Minibinder substitutions against a Sulfurimonas toxin-antitoxin system protein

The target is a toxin-antitoxin system protein from Sulfurimonas sp.

Target sequence: MNLNQLITQLFDKWNIVKQKSHFHQKIIGIKERDIVFVRMGQNVGYEQDGKGDEFLRPVVIMKKFNKNMFLGLPLTTKKKENIYHYEFTYTNKSKNDITNSAILSQVKMFDTKRVKYKSGVMNINDFKTMYEKFVKVTRPEVVTSP

Starting binder sequence: MKIIYIVMEKLEIIADQLDQVSDKTKKQLGGAAQRFDDHMEELIDTGQLGEGPKVMKKAEKILNKMLPIALDMQAFLEKMIVIENN

Predicted structure:
């Protein structure tokens, strides 16, 4: 039996444990302004994809609706000037400063189960500014601000 | 590779133990289960790299990280079975 066959057998046994433990329903505690790595997956067209073997991408949490669902903005390290990007810097858990841009046009609903780990927290001043920019650039033409 | 069969055996024990404990106790394993699952995903990826001594050595390193997690889950469940049945 080769290595892949043995790994498949182990995976099958692990799946039984997961089903019995309800592990897939486990939710990591998250809050607004958290920067989390999510299992983004492979998506369609210009939509953001995750990277690496687990298809991970950092996301800033804009709004937590409940323990199961949150609204987030995917982050990119590519430096581009445009109205749909908001650039900011945060300190990750390894104490490195990371500069990212939030992609305001690609806001997405996430199930909290997609979260693998927390990487950092967006500072409050950047968060407020980013939110105001998000509102501005996503307001439909027919909606007039009073 | 003897370690993979040891890990398989532990998972079988854990699956049986989970039938004997409350849902509250099952939820307490979530952190350990997540760490085990992360290594399981790494192990699957390692198997896709092919074969040979380097791949086998990498797989064994991953399994050596997985075994202690399984043992911790097993030990915890052993304690909880005693507590919940008294």
């Amino acid at each position: 039996m080769n290595l892949n066959q043995l790994i498949t057998q182990l995976f099958d046994k692990w799946n039984i444990v997961k089903q019995k433990s309800h592990f897939h329903q486990k939710i990591i505690g998250i809050k607004e302004r958290d920067i989390v790595f999510v299992r983004m997956g492979q998506n369609v067209g210009y939509e953001q994809d995750g990277k690496g073997d687990e298809f991970l991408r950092p996301v800033v949490i804009m709004k937590k609706f409940n323990k199961n669902m949150f609204l987030g903005l995917p982050l990119t390290t590519k430096k581009k000037e445009n109205i749909y990007h908001y650039e900011f810097t945060y300190t990750n858990k390894s104490k490195n400063d990371i500069t990212n841009s939030a992609i305001l046009s690609q806001v997405k609903m996430f199930d909290t189960k997609r979260v693998k780990y927390k990487s950092g927290v967006m500072n409050i001043n950047d968060f407020k500014t980013m939110y105001e920019k998000f509102v501005k650039v996503t307001r439909p033409e027919v909606v007039t601000s009073p | 590779m003897k370690i993979i069969y040891i890990v398989m055996e532990k998972l079988e024990i854990i699956a049986d133990q989970l039938d004997q404990v409350s849902d509250k106790t099952k939820k307490q394993l979530g952190g350990a289960a997540q760490r085990f699952d992360d290594h399981m995903e790494e192990l699957i990826d390692t198997g896709q790299l092919g074969e040979g001594p380097k791949v086998m050595k990498k797989a064994e390193k991953i399994l050596n990280k997985m075994l202690p997690i399984a043992l911790d889950m097993q030990a915890f469940l052993e304690k909880m079975i005693v507590i919940e049945n008294n």

All structures here are predicted, and every binding outcome is computed from them rather than measured.

1. The first variant combines Ala15Val, Gln34Leu and Met40Asn. In the starting binder, which is the initial baseline, Ala15 hydrogen-bonds through its backbone to target Lys20, Gln34 grazes target Phe23, and Met40 lies against target Leu10, Phe11 and Trp14. Modelled with the target, the variant seems a much weaker binder. It has no reliable placement. A short, polar asparagine probably suits that hydrophobic patch poorly, though any of the three changes could contribute.

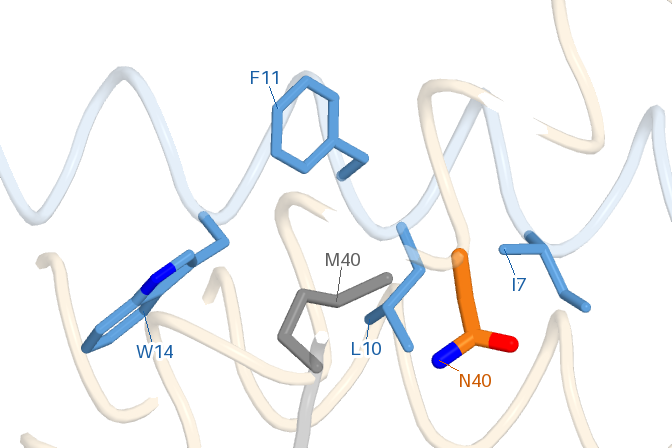
Met40Asn near target Ile7, Leu10, Phe11 and Trp14, with the old side chain gray, the new one orange and target residues blue. Here and below, any dashes link polar atoms that lie close in one sampled model; only those that persist from model to model count as bonds in the text.

2. Met40Phe changes the same helix 2 methionine, which touches target Leu10, Phe11 and Trp14. The variant is predicted to be an improved binder and becomes the baseline. Phe40 keeps all three partners, and binder Leu11 gains contact with target Leu10. A broad, rigid ring probably fills this nonpolar surface better than a flexible methionine.

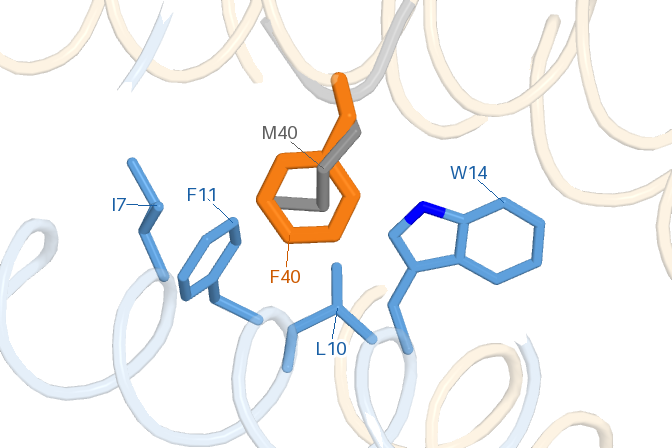
Met40Phe with target Ile7, Leu10, Phe11 and Trp14.

3. Ala33Gln replaces a small helix 2 residue that sits against target Trp14 and Phe23. The predicted effect on binding is strongly negative. The model cannot settle on a complex, which suggests that a longer, polar side chain fits badly beside the two rings.

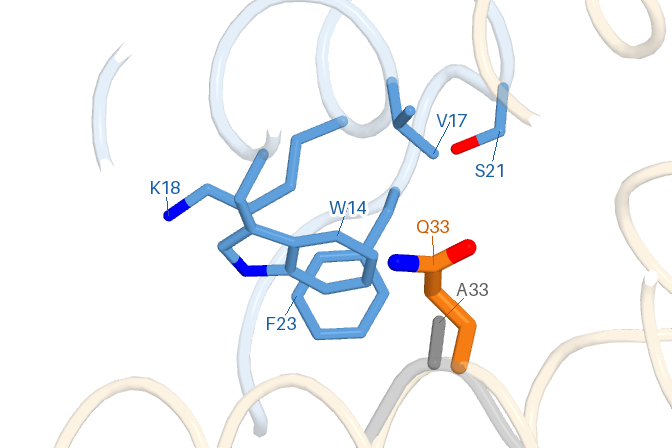
Ala33Gln with target Trp14, Val17, Lys18, Ser21 and Phe23.

4. Leu18Pro, Gln34Asn and Leu43Ile come together. Binder Leu18, in helix 1, touches target Val17, Lys20 and Ser21, while Gln34 meets target Phe23 and Leu43 meets target Ile7. In the model, the set appears to impair binding severely. No dependable arrangement emerges. Proline lacks the backbone NH that a helix needs, making it the likeliest cause, but it is not tested alone.

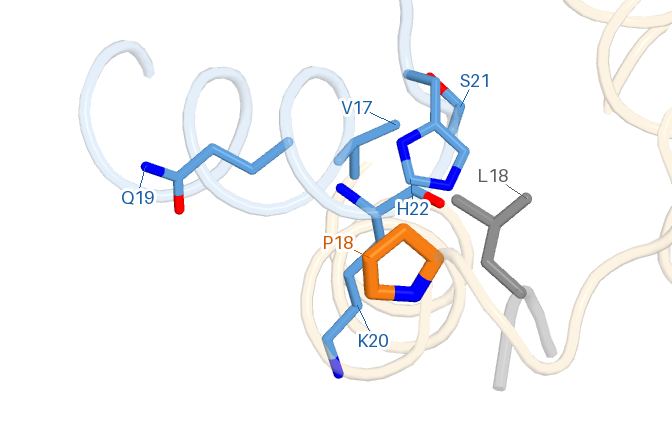
Leu18Pro with target Val17, Lys20 and Ser21.

5. This variant carries Met8Ile, Phe36Leu and Ile44Leu. Binder Met8 spans target Leu6, Gln9, Leu10 and Lys13, Phe36 rests on target Trp14, and Ile44 touches target Phe11 and Tyr117. Binding is predicted to be far looser than the baseline's. The binder's position becomes uncertain. All three replacements are hydrophobic, so side-chain shape probably matters at one or more of these sites.

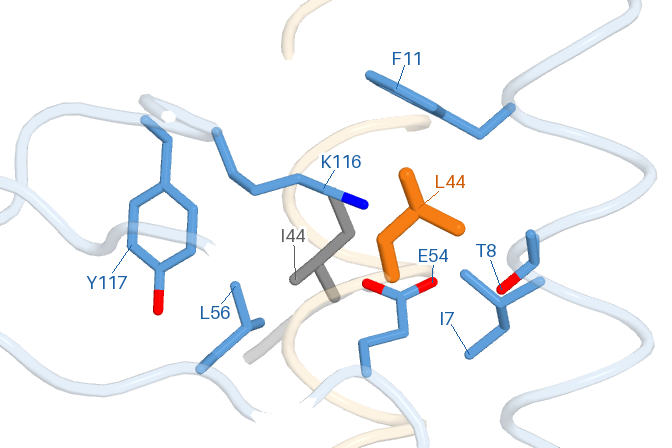
Ile44Leu with target Ile7, Phe11, Leu56 and Tyr117.

6. Gln48Ala shortens a helix 2 residue that reaches Phe37 on a target strand. The computed outcome is a steep decline in binding. No trustworthy complex forms. Alanine presumably cannot reach the strand, although one contact hardly explains so large an effect.

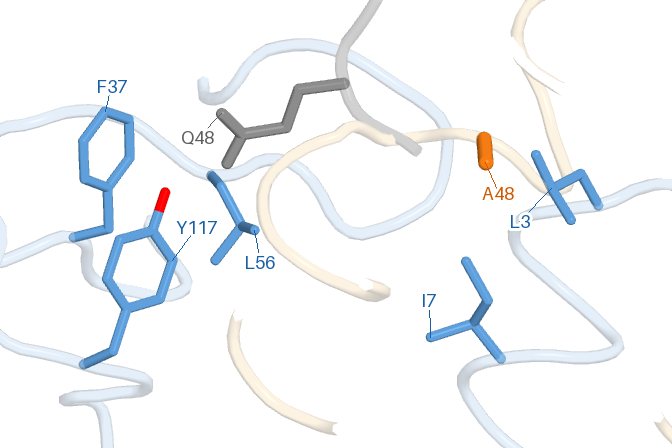
Gln48Ala with target Phe37, Leu56 and Tyr117.

7. Tyr5Leu, Ala15Met and Asp45Asn are combined. Binder Tyr5 touches target Leu6, Ala15 brushes target Ile16, Val17 and Lys20, and Asp45 hydrogen-bonds to target Tyr117. The modelled variant seems a weaker binder. Met15 lies against target Lys13, Ile16, Val17 and Lys20, but Leu5 and Asn45 hold no lasting contact. Binder Asp19 also loses packing against target Lys20, and binder Lys26 loses its hydrogen bond to that residue's backbone. These losses plausibly outweigh the methionine's added surface.

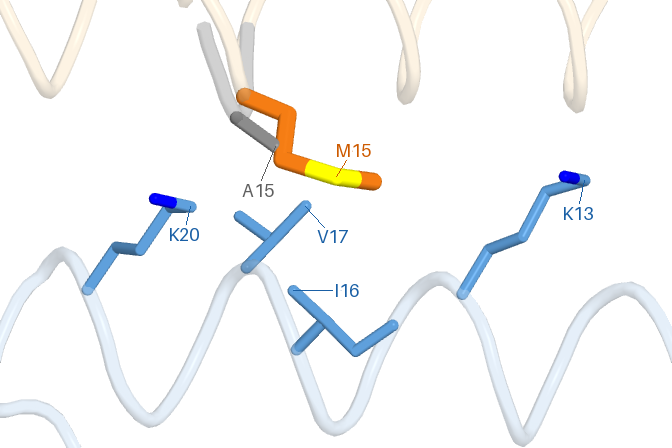
Ala15Met with target Lys13, Ile16, Val17 and Lys20.

8. Asp23Ser alters a helix 2 residue that only skims target His22. The variant is predicted to be a badly compromised binder. It has no well-defined position on the target, and the faint original contact does not explain why.

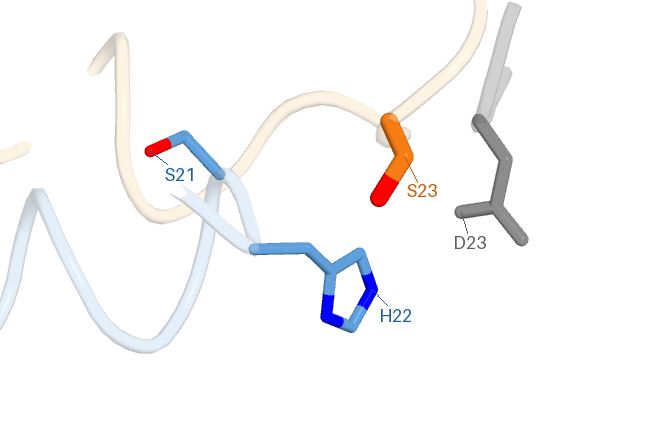
Asp23Ser with target Ser21 and His22.

9. The next variant joins Gln20Lys, Asp37Gln and Gly47Ala. Binder Gln20 has no regular target partner. Asp37 hydrogen-bonds to target Trp14 and Gln25, touches Phe23 and forms a salt bridge with Lys18, while the backbone of binder Gly47 hydrogen-bonds to target Asn4. The predicted effect on binding is strongly positive, and all three substitutions enter the baseline.

Binder Lys20 likewise makes no lasting contact. Gln37 gives up the salt bridge but hydrogen-bonds to target Trp14, Lys18 and Gln25, and rests against Phe23 and Gln25. Ala47 trades the Asn4 bond for contact with target Leu3. Binder Phe40 gains target Ile7 and leaves Trp14, binder Leu11 leaves target Leu10, and binder Asp45 adds hydrogen bonds to target Asn92 and Ser94. Glutamine's longer amide, both donor and acceptor, may suit this polar cluster, and alanine may steady the helix. The credit cannot be divided among the three.

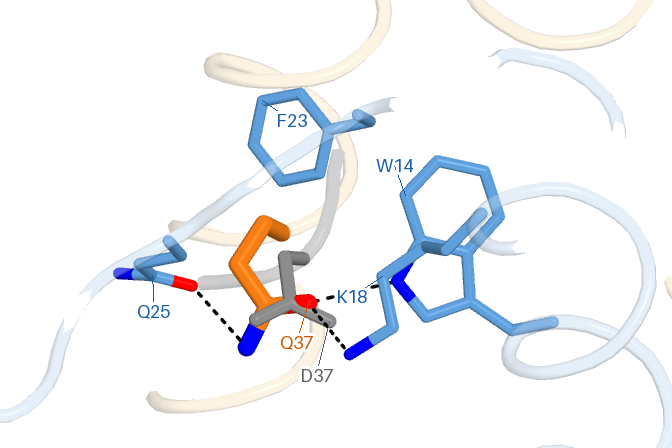
Asp37Gln with target Trp14, Lys18, Phe23 and Gln25.

10. Lys2Glu, Ala33Gln and Gly52Ser are applied together. Binder Lys2 and the loop residue Gly52 have no consistent target contacts, while Ala33 still sits against target Trp14 and Phe23. In the model, the combination appears to impair binding greatly. Glu2 and Ser52 gain no partners. Gln33 keeps both rings and hydrogen-bonds to target Ser21, and binder Phe40 regains target Trp14. However, the binder loses Gln37's bond to target Gln25, Ile44's contact with target Phe37 and Asp45's backbone bond to target Asn92. Bulk at position 33 may unseat the rest of helix 2.

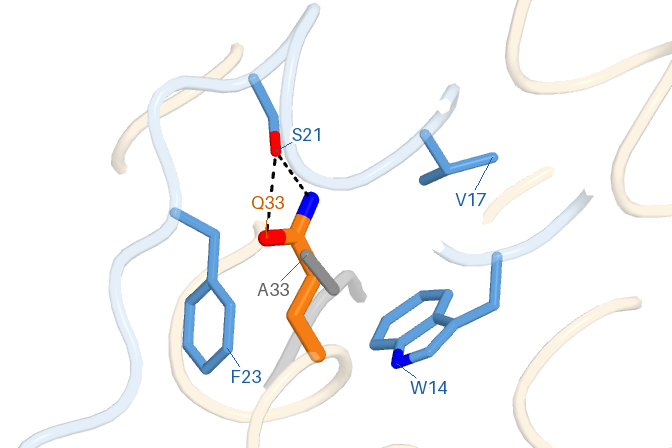
Ala33Gln with target Trp14, Val17, Ser21 and Phe23.

11. This variant has Phe40Tyr, Leu49Phe and Ala59His. Binder Phe40 covers target Ile7, Leu10 and Phe11, Leu49 touches target Asn96 and Ile98, and Ala59, in helix 3, meets target Leu3. Binding is expected to be far looser than the baseline's. The model finds no convincing complex. Each replacement is larger and two add polar groups at nonpolar contacts, so crowding or buried polarity may be responsible.

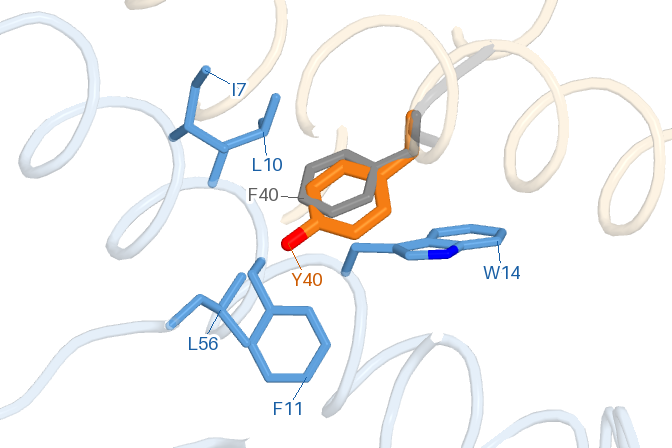
Phe40Tyr with target Ile7, Leu10, Phe11, Trp14 and Leu56.

12. Ala33Gln is made alone on the current baseline, where the alanine touches target Trp14 and Phe23. The computed outcome is a large decline in binding. Gln33 keeps Trp14 and hydrogen-bonds to target Ser21 but loses Phe23, and the binder shifts. Binder Gln37 loses its bond to target Gln25, Glu41 comes off target Tyr117, and Ile44 comes off target Phe37. As in variants 3 and 10, glutamine seems too large here, and its new hydrogen bond does not compensate.

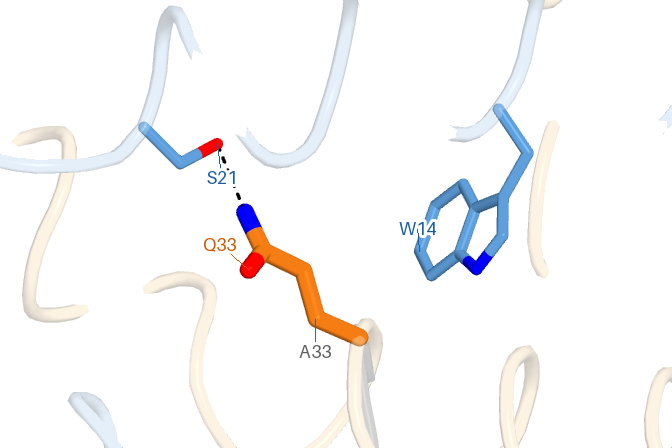
Ala33Gln with target Trp14 and Ser21.

13. Leu11Arg replaces a helix 1 leucine nestled against target Lys13, Trp14 and Val17. The modelled variant seems a much weaker binder. It cannot be placed with confidence. Arginine probably brings a poorly solvated charge into a hydrophobic contact, close to the like charge of target Lys13.

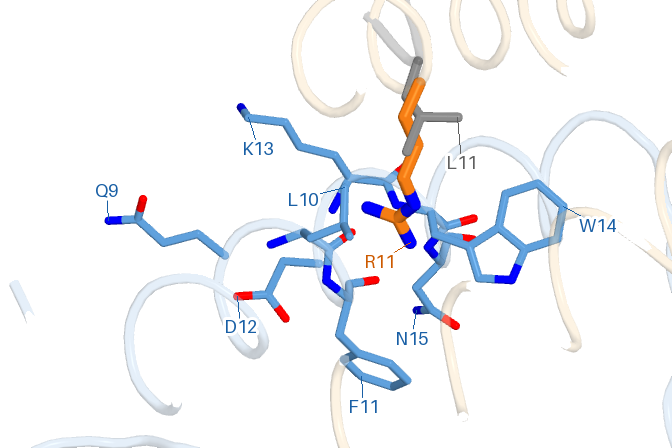
Leu11Arg with target Leu10, Lys13 and Trp14.

14. Phe36Tyr adds a hydroxyl to the binder ring that rests on target Trp14. The variant is predicted to be a compromised binder. Tyr36 keeps that contact and binder Met73 joins it, but the hydroxyl finds no hydrogen bond on the target. Binder Gln37 loses its bond to target Gln25, and Asp45 its backbone bond to target Asn92. The extra group may nudge helix 2 away from these partners.

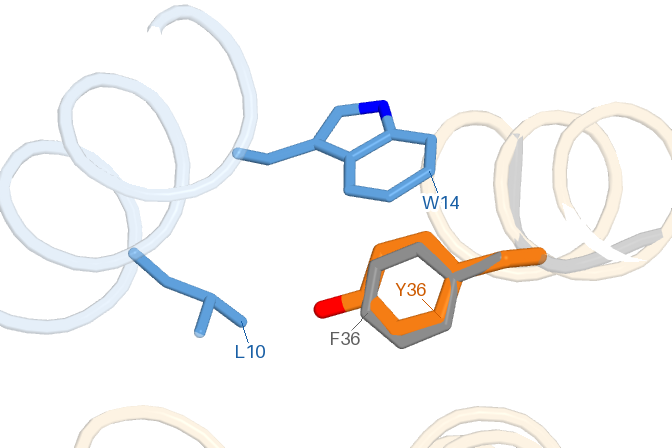
Phe36Tyr with target Leu10 and Trp14.

15. Asp19Trp, Phe40Leu and Gln48Thr come together. Binder Asp19 forms a salt bridge with target Lys20, and Phe40 covers target Ile7, Leu10 and Phe11. Binder Gln48 now touches target Phe37 and Ile98 and hydrogen-bonds to Tyr90, Asn92 and Ser119. The predicted effect on binding is strongly negative. Trp19 touches Lys20 without a salt bridge, Leu40 exchanges Ile7 for target Trp14, and Thr48 has no stable contact. Despite some new packing elsewhere, binder Gln37 and Ile44 also lose partners. Losing the Gln48 network is a plausible cause, consistent with variant 6, but is not isolated here.

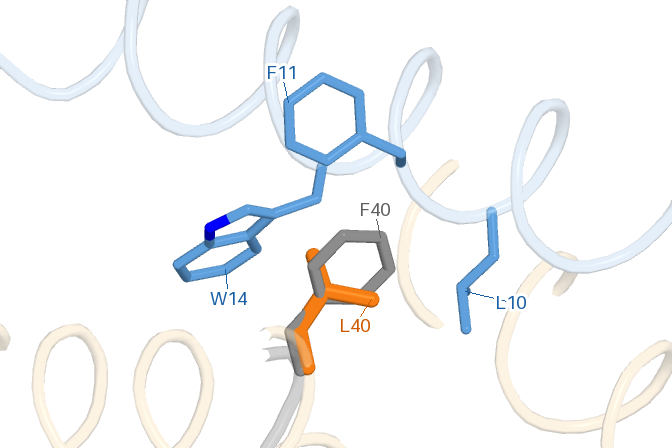
Phe40Leu with target Leu10, Phe11 and Trp14.

16. This variant combines Met8Ala, Ala15Val and Ile44Phe. Binder Met8 lies along target Gln9, Leu10 and Lys13, Ala15 makes a backbone hydrogen bond to target Lys20, and Ile44 fits against target Phe37, Leu56 and Tyr117. In the model, the set appears to impair binding severely. No reliable complex results. Ala8 may leave a gap, Phe44 may overfill its site, and valine is less suited to a helix than alanine, but these effects cannot be separated.

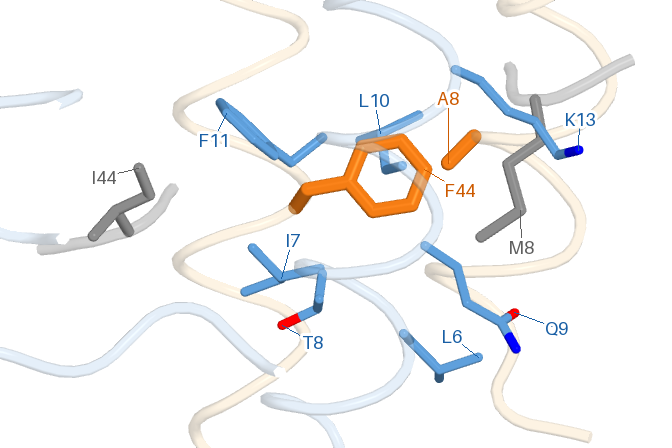
Ile44Phe and Met8Ala with target Ile7, Gln9, Leu10, Phe11 and Lys13.

17. Glu41Asp shortens a helix 2 side chain that hydrogen-bonds to target Gln25, forms a salt bridge with Lys93 and touches Tyr117. Binding is predicted to be looser than the baseline's. Asp41 keeps only Tyr117. Binder Gln37 gains packing against target Trp14, while Leu49 loses target Ile98. The charge is unchanged, so the likely cause is insufficient reach.

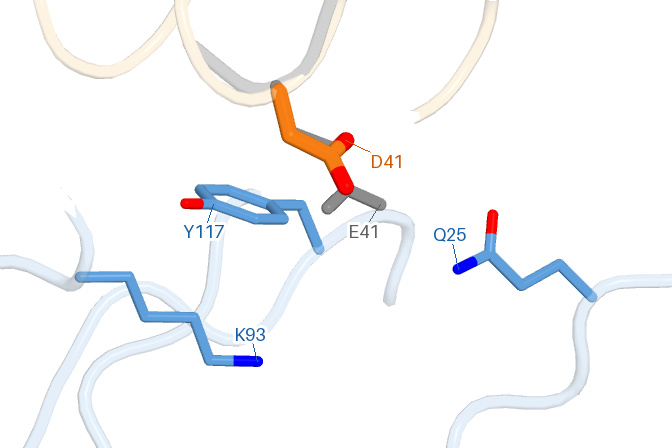
Glu41Asp with target Gln25, Lys93 and Tyr117.

The best design overall is variant 9, which carries Gln20Lys, Asp37Gln, Met40Phe and Gly47Ala. It is predicted to bind far better than the starting design, with a confidently modelled interface.

Final binder sequence: MKIIYIVMEKLEIIADQLDKVSDKTKKQLGGAAQRFQDHFEELIDTAQLGEGPKVMKKAEKILNKMLPIALDMQAFLEKMIVIENN

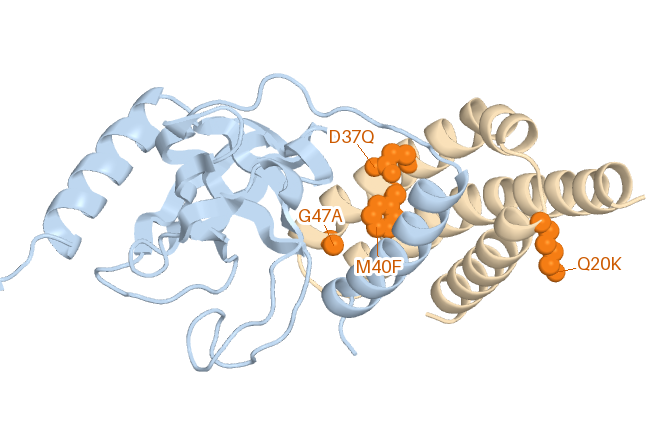
The final complex, with the target pale blue, the binder pale orange and side chains that differ from the start as orange spheres.

The predictions favor a binder that covers the target's helical face, from Leu3 to Val17, with closely fitting nonpolar side chains. Single substitutions support phenylalanine at binder positions 36 and 40, leucine at 11, and a small alanine at 33 beside target Trp14 and Phe23. Binder Met8, Leu18 and Ile44 also carry the interface, though they are changed only in combinations.

Next to that face, the predictions favor polar side chains with enough reach: binder Glu41 for target Gln25 and Lys93, and binder Gln48 for target Tyr90, Asn92 and Ser119. Binder Gln37 and Ala47 belong to the best combination, without separate evidence for either. In the final model, binder Asp45 bonds to target Asn92, Ser94 and Tyr117, and binder Glu12 and Asp19 pair with target Lys13 and Lys20. The modelled changes to avoid are a bulky polar residue at binder position 33, a positive charge at 11, a hydroxyl at 36, shorter side chains at 41 or 48, and serine in place of Asp23.